# Mutating a minibinder against 3-oxoacyl-ACP reductase

A single glutamate supplies the only acidic side chain in the site examined here, a surface of helices, loops and a strand on the 3-oxoacyl-ACP reductase of Gilliamella. Its designed partner is a minibinder of 74 residues. All structures and binding effects are computed, not measured.

Target sequence: MRNWHFQSSHTLLYSHKWQLSQPLHLELKRHYTRALALELSLSNIQVNAIAPGVIDTPLNAIHNAQDRENLAKMSPMGKIGNPQNIVDAAVYLTQSEFVTGTTMIVDGGSSTGVW

Starting binder sequence: MKKKIVFRFIRIKDDGSPLIIEIIFENLSPETLELIKERLKKLVEERKKENPKVSLKVIYYDDEGKKVEEEELN

Structure prediction before any mutation:
């Protein structure tokens, strides 16, 4: 029987043995770590995350011009993202053979700006 | 209640060995999720012409980290 655990700042222990058919039954509500990505790469597995910023979608349409302008100003690029920005990131990661253990932030720079 | 979404793409490298690619999303809108599914399913279909072992799965987790749903996009 094979066990599998993610370890986080709240101390979930990760099993060294990993099988591709095993369900990720343990909590994935916490961030994965560089140690997890390294351990999985020995099993020919790449693991990354994509963190979207504010994305303009039909169901989440921002109707108020002032709200749209305010959200766009929170990005150094001065604009709100669109779903294609996230799709492009996902496609890149599916095709890469040299990227693992990172979070690709796709937010127009919003997370950098405190100035 | 779907808080984390994992895409698991199994592809075959140029040297014939399998490679598993997992992409983790949090806070993904339903519209963006469907667009990602549509695009990656197309990529899987193209790659399957060269090797039928390629596959794509979407795995859904609740806010406690428990798998609640799984979907094959082959």
């Amino acid at each position: 029987m094979r066990n599998w655990h993610f370890q986080s700042s709240h101390t979930l222990l990760y099993s060294h043995k990993w099988q591709l058919s095993q369900p990720l039954h343990l909590e994935l509500k916490r961030h994965y770590t560089r140690a997890l990505a390294l351990e999985l790469s020995l099993s020919n597995i790449q693991v990354n995350a994509i963190a979207p910023g504010v994305i303009d979608t039909p169901l989440n349409a921002i109707h108020n011009a002032q709200d749209r302008e305010n959200l766009a100003k929170m990005s150094p690029m001065g604009k709100i993202g669109n779903p294609q920005n996230i799709v492009d990131a996902a496609v890149y990661l599916t095709q890469s053979e040299f990227v693992t253990g990172t979070t690709m932030i796709v937010d127009g720079g919003s997370s950098t700006g405190v100035w | 209640m779907k808080k984390k979404i994992v895409f698991r793409f199994i592809r075959i490298k140029d040297d014939g060995s399998p490679l598993i690619i997992e992409i983790i999303f949090e806070n993904l809108s339903p519209e963006t999720l469907e667009l990602i599914k549509e695009r990656l399913k197309k990529l899987v279909e193209e790659r399957k012409k060269e090797n039928p072992k390629v596959s794509l799965k979407v795995i859904y987790y609740d806010d406690e980290g428990k798998k609640v749903e799984e979907e094959e996009l082959n």

In the starting model, the binder's second strand pairs with the target backbone from N44 to I50. Its first helix lies against target P83, I86, V87, V91 and T94, while R11 on its first strand forms a salt bridge with the target's glutamate, E97.

## Trial 1: E22G

Against the target, the E22G variant is predicted to perform on par with the starting design. Glycine keeps this second-strand position's backbone hydrogen bonds to target Q46 and N48 despite a shifted pose, suggesting that the side chain adds little in this setting. The mutation is not kept.

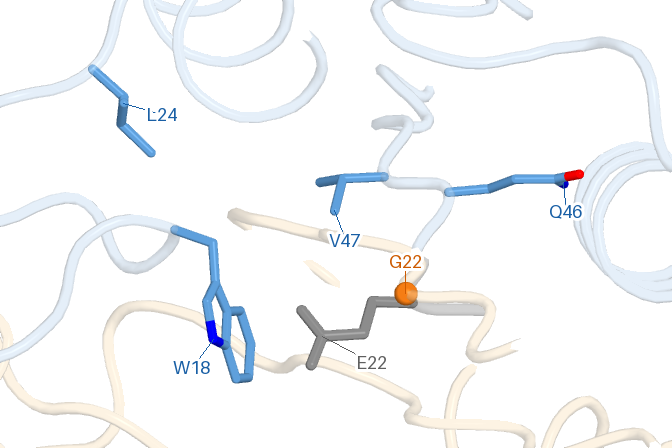
E22G near target W18, Q46 and V47, with the old side chain gray, the new one orange and target residues blue. Dashes in these pictures mark polar contacts in a single prediction; the text follows the consensus of the predictions, so the two can differ.

## Trial 2: I23V, L35D and G65Y

In terms of predicted binding, combining I23V, L35D and G65Y is a step backward from the starting design. The shorter valine on the second strand retains target I50 and L93 but loses A90. In the helix, aspartate puts a charge against nonpolar target P83, while the new loop tyrosine reaches target Y32. The pose shifts, no single cause can be isolated, and all three are dropped.

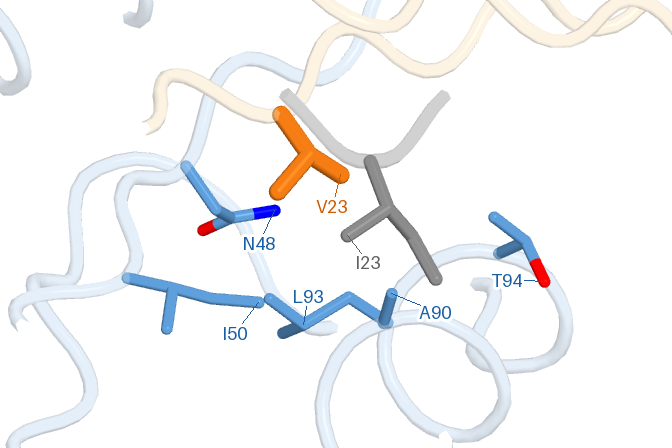
I23V among target I50, A90 and L93.

## Trial 3: S17I

S17I is predicted to leave binding essentially unchanged. Serine and isoleucine alike only graze target N44 from the second strand, so the added hydrophobic bulk apparently finds little to cover. The starting design stands.

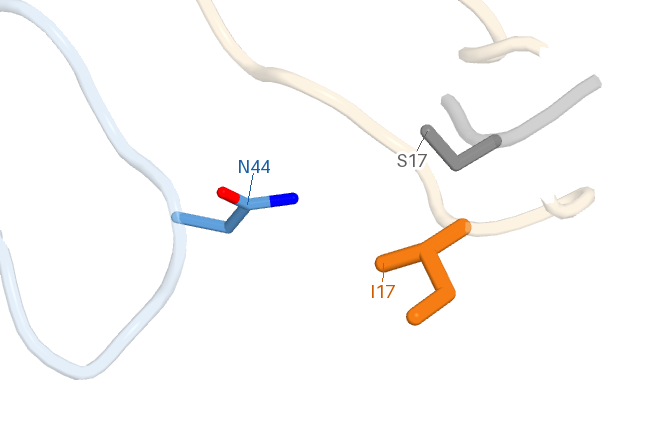
S17I beside target N44.

## Trial 4: K4Q, L19S and I21Q

The variant carrying K4Q, L19S and I21Q is expected to perform about as well as the starting design. Position 4, on the first strand, makes no lasting contact either way. On the second, serine gives up leucine's packing against target N44 and Q46, while Q21 adds hydrogen bonds to target Q46 and the backbone of L93, T94 and S96. Binder R11 loses its bonds to the target backbone, so gains and losses may cancel. None is retained.

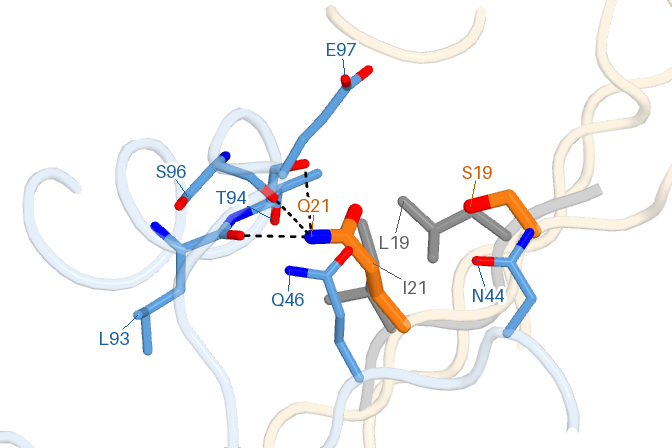
I21Q and L19S with target N44, Q46, L93, T94 and S96.

## Trial 5: I24D

For modelled binding, I24D is a setback relative to the starting design. This second-strand residue still pairs with the backbone of target N48 and I50 and touches A49, but loses V47 as the pose shifts. A carboxylate probably sheds water at a cost among these nonpolar neighbours. Isoleucine stays.

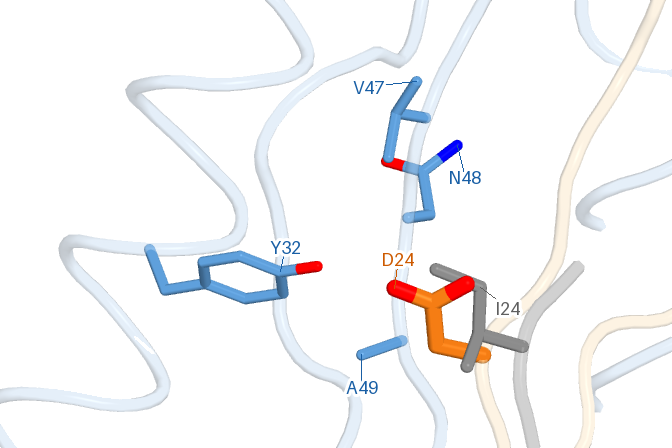
I24D near target V47, N48 and A49.

## Trial 6: R47Y

Against the starting design, R47Y is predicted to make a poorer binder. The helix arginine only brushes target Q95, whereas tyrosine rests on T94. In the shifted pose binder F9 loses that same threonine, so the new ring may displace a useful contact. It is discarded.

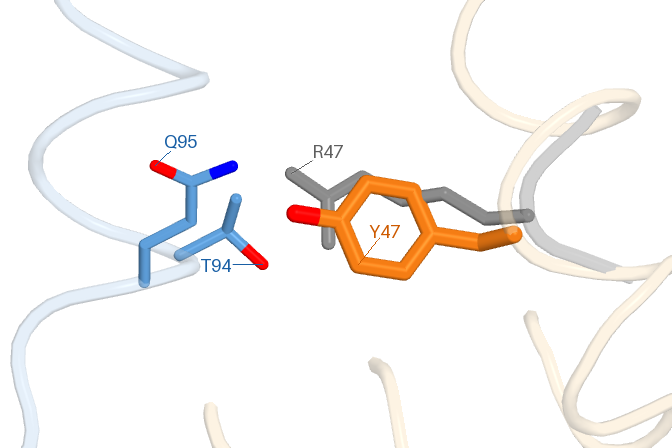
R47Y near target T94 and Q95, with the old binder laid onto the new pose.

## Trial 7: I20S, I23T and E31D

The variant with I20S, I23T and E31D is predicted to outperform the starting design. On the second strand, S20 preserves the backbone pairing and the contact with target I45, while T23 keeps target I50 but releases A90 and L93. In the helix, D31 retains target T57 and L59, adds P58, and hydrogen-bonds to T57 and the L59 backbone.

The shorter acid plausibly fits this target loop better, although its effect is not isolated. Binder V6 also gains contact with target Y14. All three mutations are carried forward.

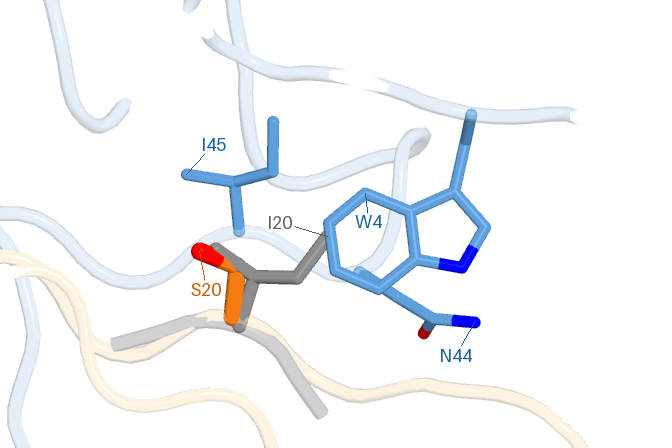
I20S near target W4, N44 and I45, with the old binder superimposed on the new pose.

## Trial 8: Y61F

In computed binding, Y61F improves on the best design so far. Tyrosine on the third strand touches target Y14, while phenylalanine also meets T11 and S15. Removing the hydroxyl may let the ring settle against this target helix without burying a polar group. F61 is kept.

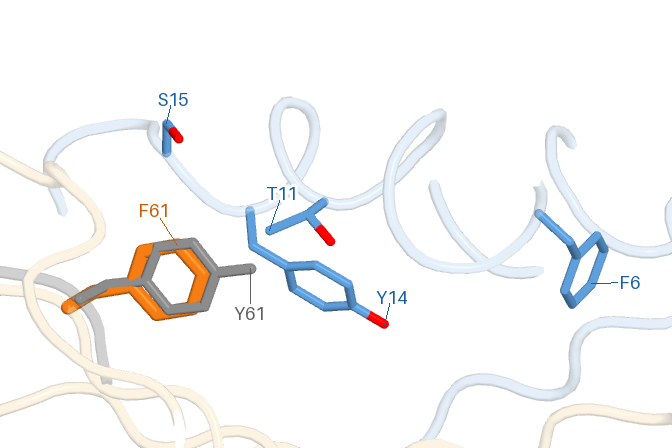
Y61F with target T11, Y14 and S15.

## Trial 9: R11S

Compared with the best design so far, R11S is predicted to leave binding much the same. Serine loses the salt bridge and scarcely reaches target E97, while binder L19 gains contact with it. The bridge may be worth little, or new contacts may compensate. R11S is not adopted.

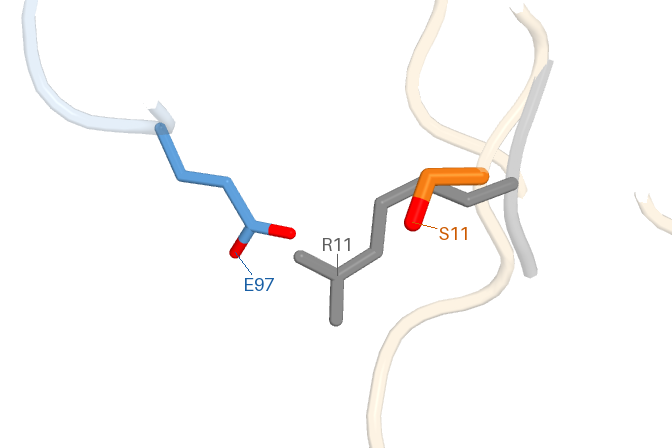
R11S beside target E97.

## Trial 10: E22A, T23I and D31E

The variant combining E22A, T23I and D31E is expected to perform worse than the best design so far. Binder E22 by now hydrogen-bonds to target H10 and Y14, which alanine cannot do. I23 regains target A90 and L93, and E31 loses target P58. As the pose shifts, binder K4, V6 and R8 also lose contacts with target Y14 or H10. Release of that helix may explain the decline, and the set is dropped.

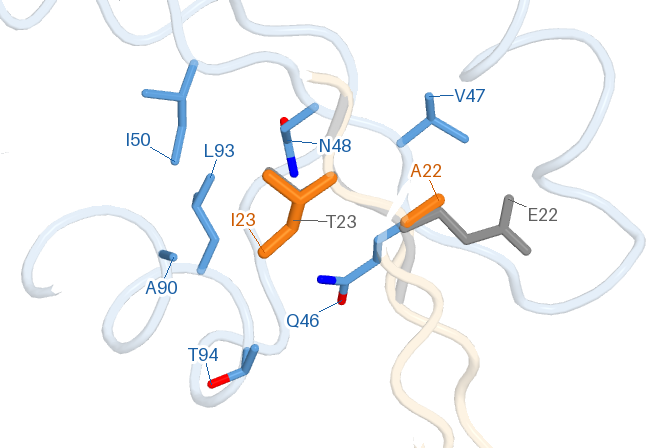
E22A and T23I near target Q46, V47, N48, I50, A90 and L93.

## Trial 11: S17G

In predicted binding, S17G is neither a gain nor a loss relative to the best design so far. Glycine gives up only a glancing contact with target N44, consistent with the tolerance of isoleucine here. Serine remains.

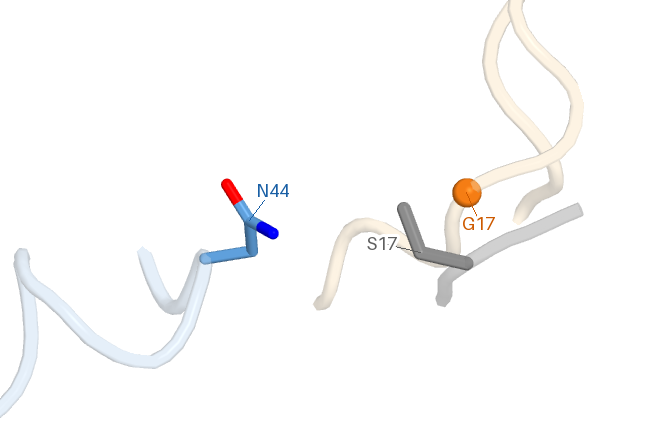
S17G near target N44.

## Trial 12: E22Q, T23I and L35F

Together, E22Q, T23I and L35F are predicted to give a weaker binder than the best design so far. F35 extends from target P83 to Q84 and V87, and I23 again reaches target A90 and L93. Yet Q22 lacks the hydrogen bonds to target H10 and Y14, the pose shifts, and the first strand again loses contacts there. Glutamate's charge may matter, but T23I, shared with trial 10, could equally be responsible. None is kept.

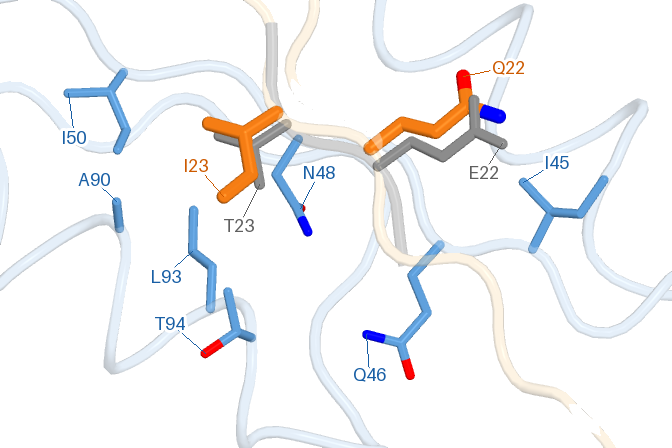
E22Q and T23I with target I45, Q46, N48, I50, A90 and L93.

## Trial 13: I10L, R39K and R47D

The variant bearing I10L, R39K and R47D is modelled as level with the best design so far. L10 on the first strand still touches target F6, and K39 in the helix still lies across target V87 and V91, probably through the aliphatic stem that lysine shares with arginine. D47 loses the hydrogen bond that arginine now makes to target Q95, at no evident net cost. The set is not carried forward.

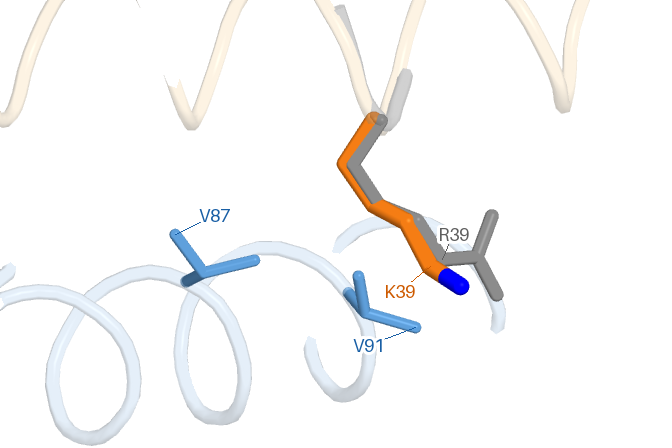
R39K against target V87 and V91.

## Trial 14: R11K, P18K and T32I

For predicted binding, R11K, P18K and T32I together are an advance on the best design so far. K11 preserves the salt bridge to target E97, and K18 on the second strand trades proline's contact with target F6 for a backbone hydrogen bond to N44. In the helix, I32 keeps target P83 and I86 and adds I55 and T57. Isoleucine may better fill the space between the target's helix and loop, though the credit cannot be divided. All three are retained.

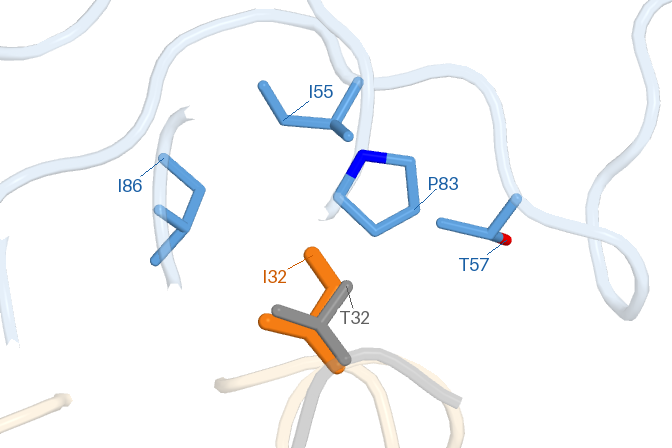
T32I among target I55, T57, P83 and I86.

## Trial 15: K4R, I21T and E22P

Against the best design so far, K4R, I21T and E22P are predicted to yield a far poorer binder. R4 loses the hydrogen bonds that lysine now makes to target Y32 and the Y14 backbone, and T21 exchanges target T94 for Q46. P22 loses the bonds to target H10 and Y14 and the backbone pairing with N48, and the pose shifts.

Glycine, alanine and glutamine all preserve that pairing, so proline, with its constrained ring and missing amide hydrogen, is a likely but unproven cause. The set is rejected.

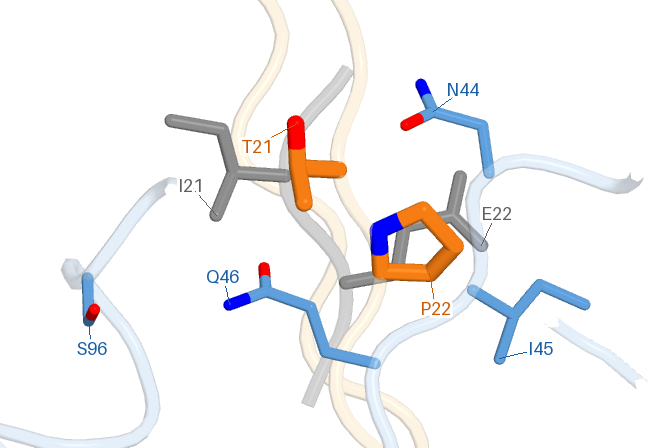
E22P and I21T near target N44, I45 and Q46, with the old binder laid onto the new pose.

## Trial 16: I36F

The I36F variant is predicted to perform far worse than the best design so far. Isoleucine in the binder helix sits against target V87 and A90. Phenylalanine also reaches V91, but the binder adopts a different pose, suggesting that the ring is too bulky for the original fit. Isoleucine stays.

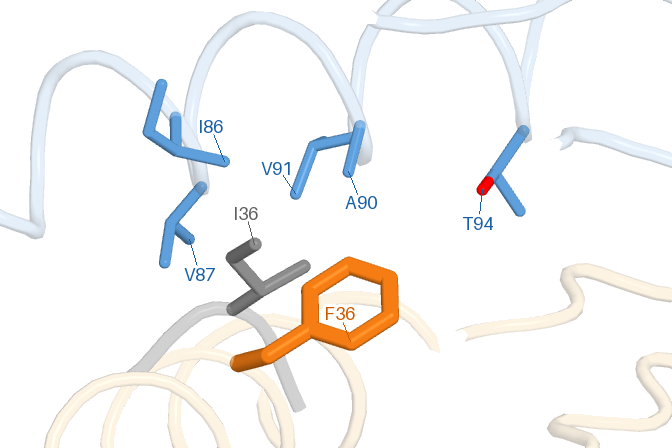
I36F with target V87, A90 and V91.

## The final design

The best design overall carries R11K, P18K, I20S, I23T, E31D, T32I and Y61F. It is predicted to bind far better than the start, and its interface is modelled with confidence.

Final binder sequence: MKKKIVFRFIKIKDDGSKLSIETIFENLSPDILELIKERLKKLVEERKKENPKVSLKVIYFDDEGKKVEEEELN

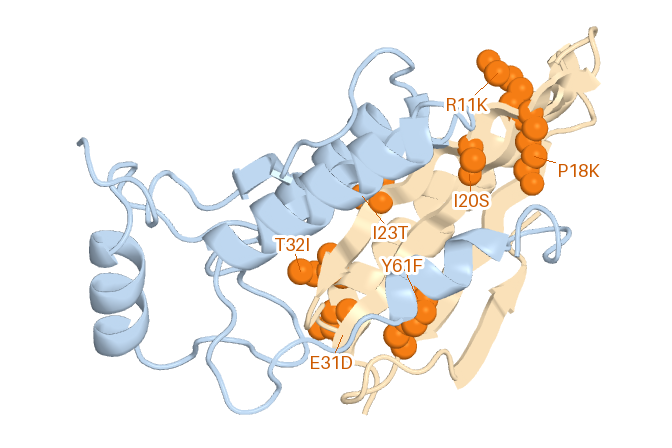
The final complex, with the target pale blue, the binder pale orange and side chains that differ from the start as orange spheres.

## What this target wants from a binder

The predictions favor a regular binder strand paired with target N44 to I50 through positions 20, 22 and 24, with a hydrophobic side chain at 24. They also favor glutamate at 22, reaching target H10 and Y14, together with threonine at 23, although these two contributions are not separated. Phenylalanine is preferred to tyrosine at binder position 61, against the same target helix.

Along the binder helix, the favored combination has a short acid at 31 for the target's T57 to L59 loop, and isoleucines at 32 and 36 for the nonpolar surface around target I86 and V87. Support for positions 31 and 32 comes only from grouped mutations. Binder positions 11 and 17 tolerate the substitutions tried, and 39 appears to accept either long basic residue.

The predictions argue against aspartate at binder position 24, the aromatic rings tried at 36 and 47, and probably proline within the paired strand. An added contact appears to be worth little when it unsettles those already in place.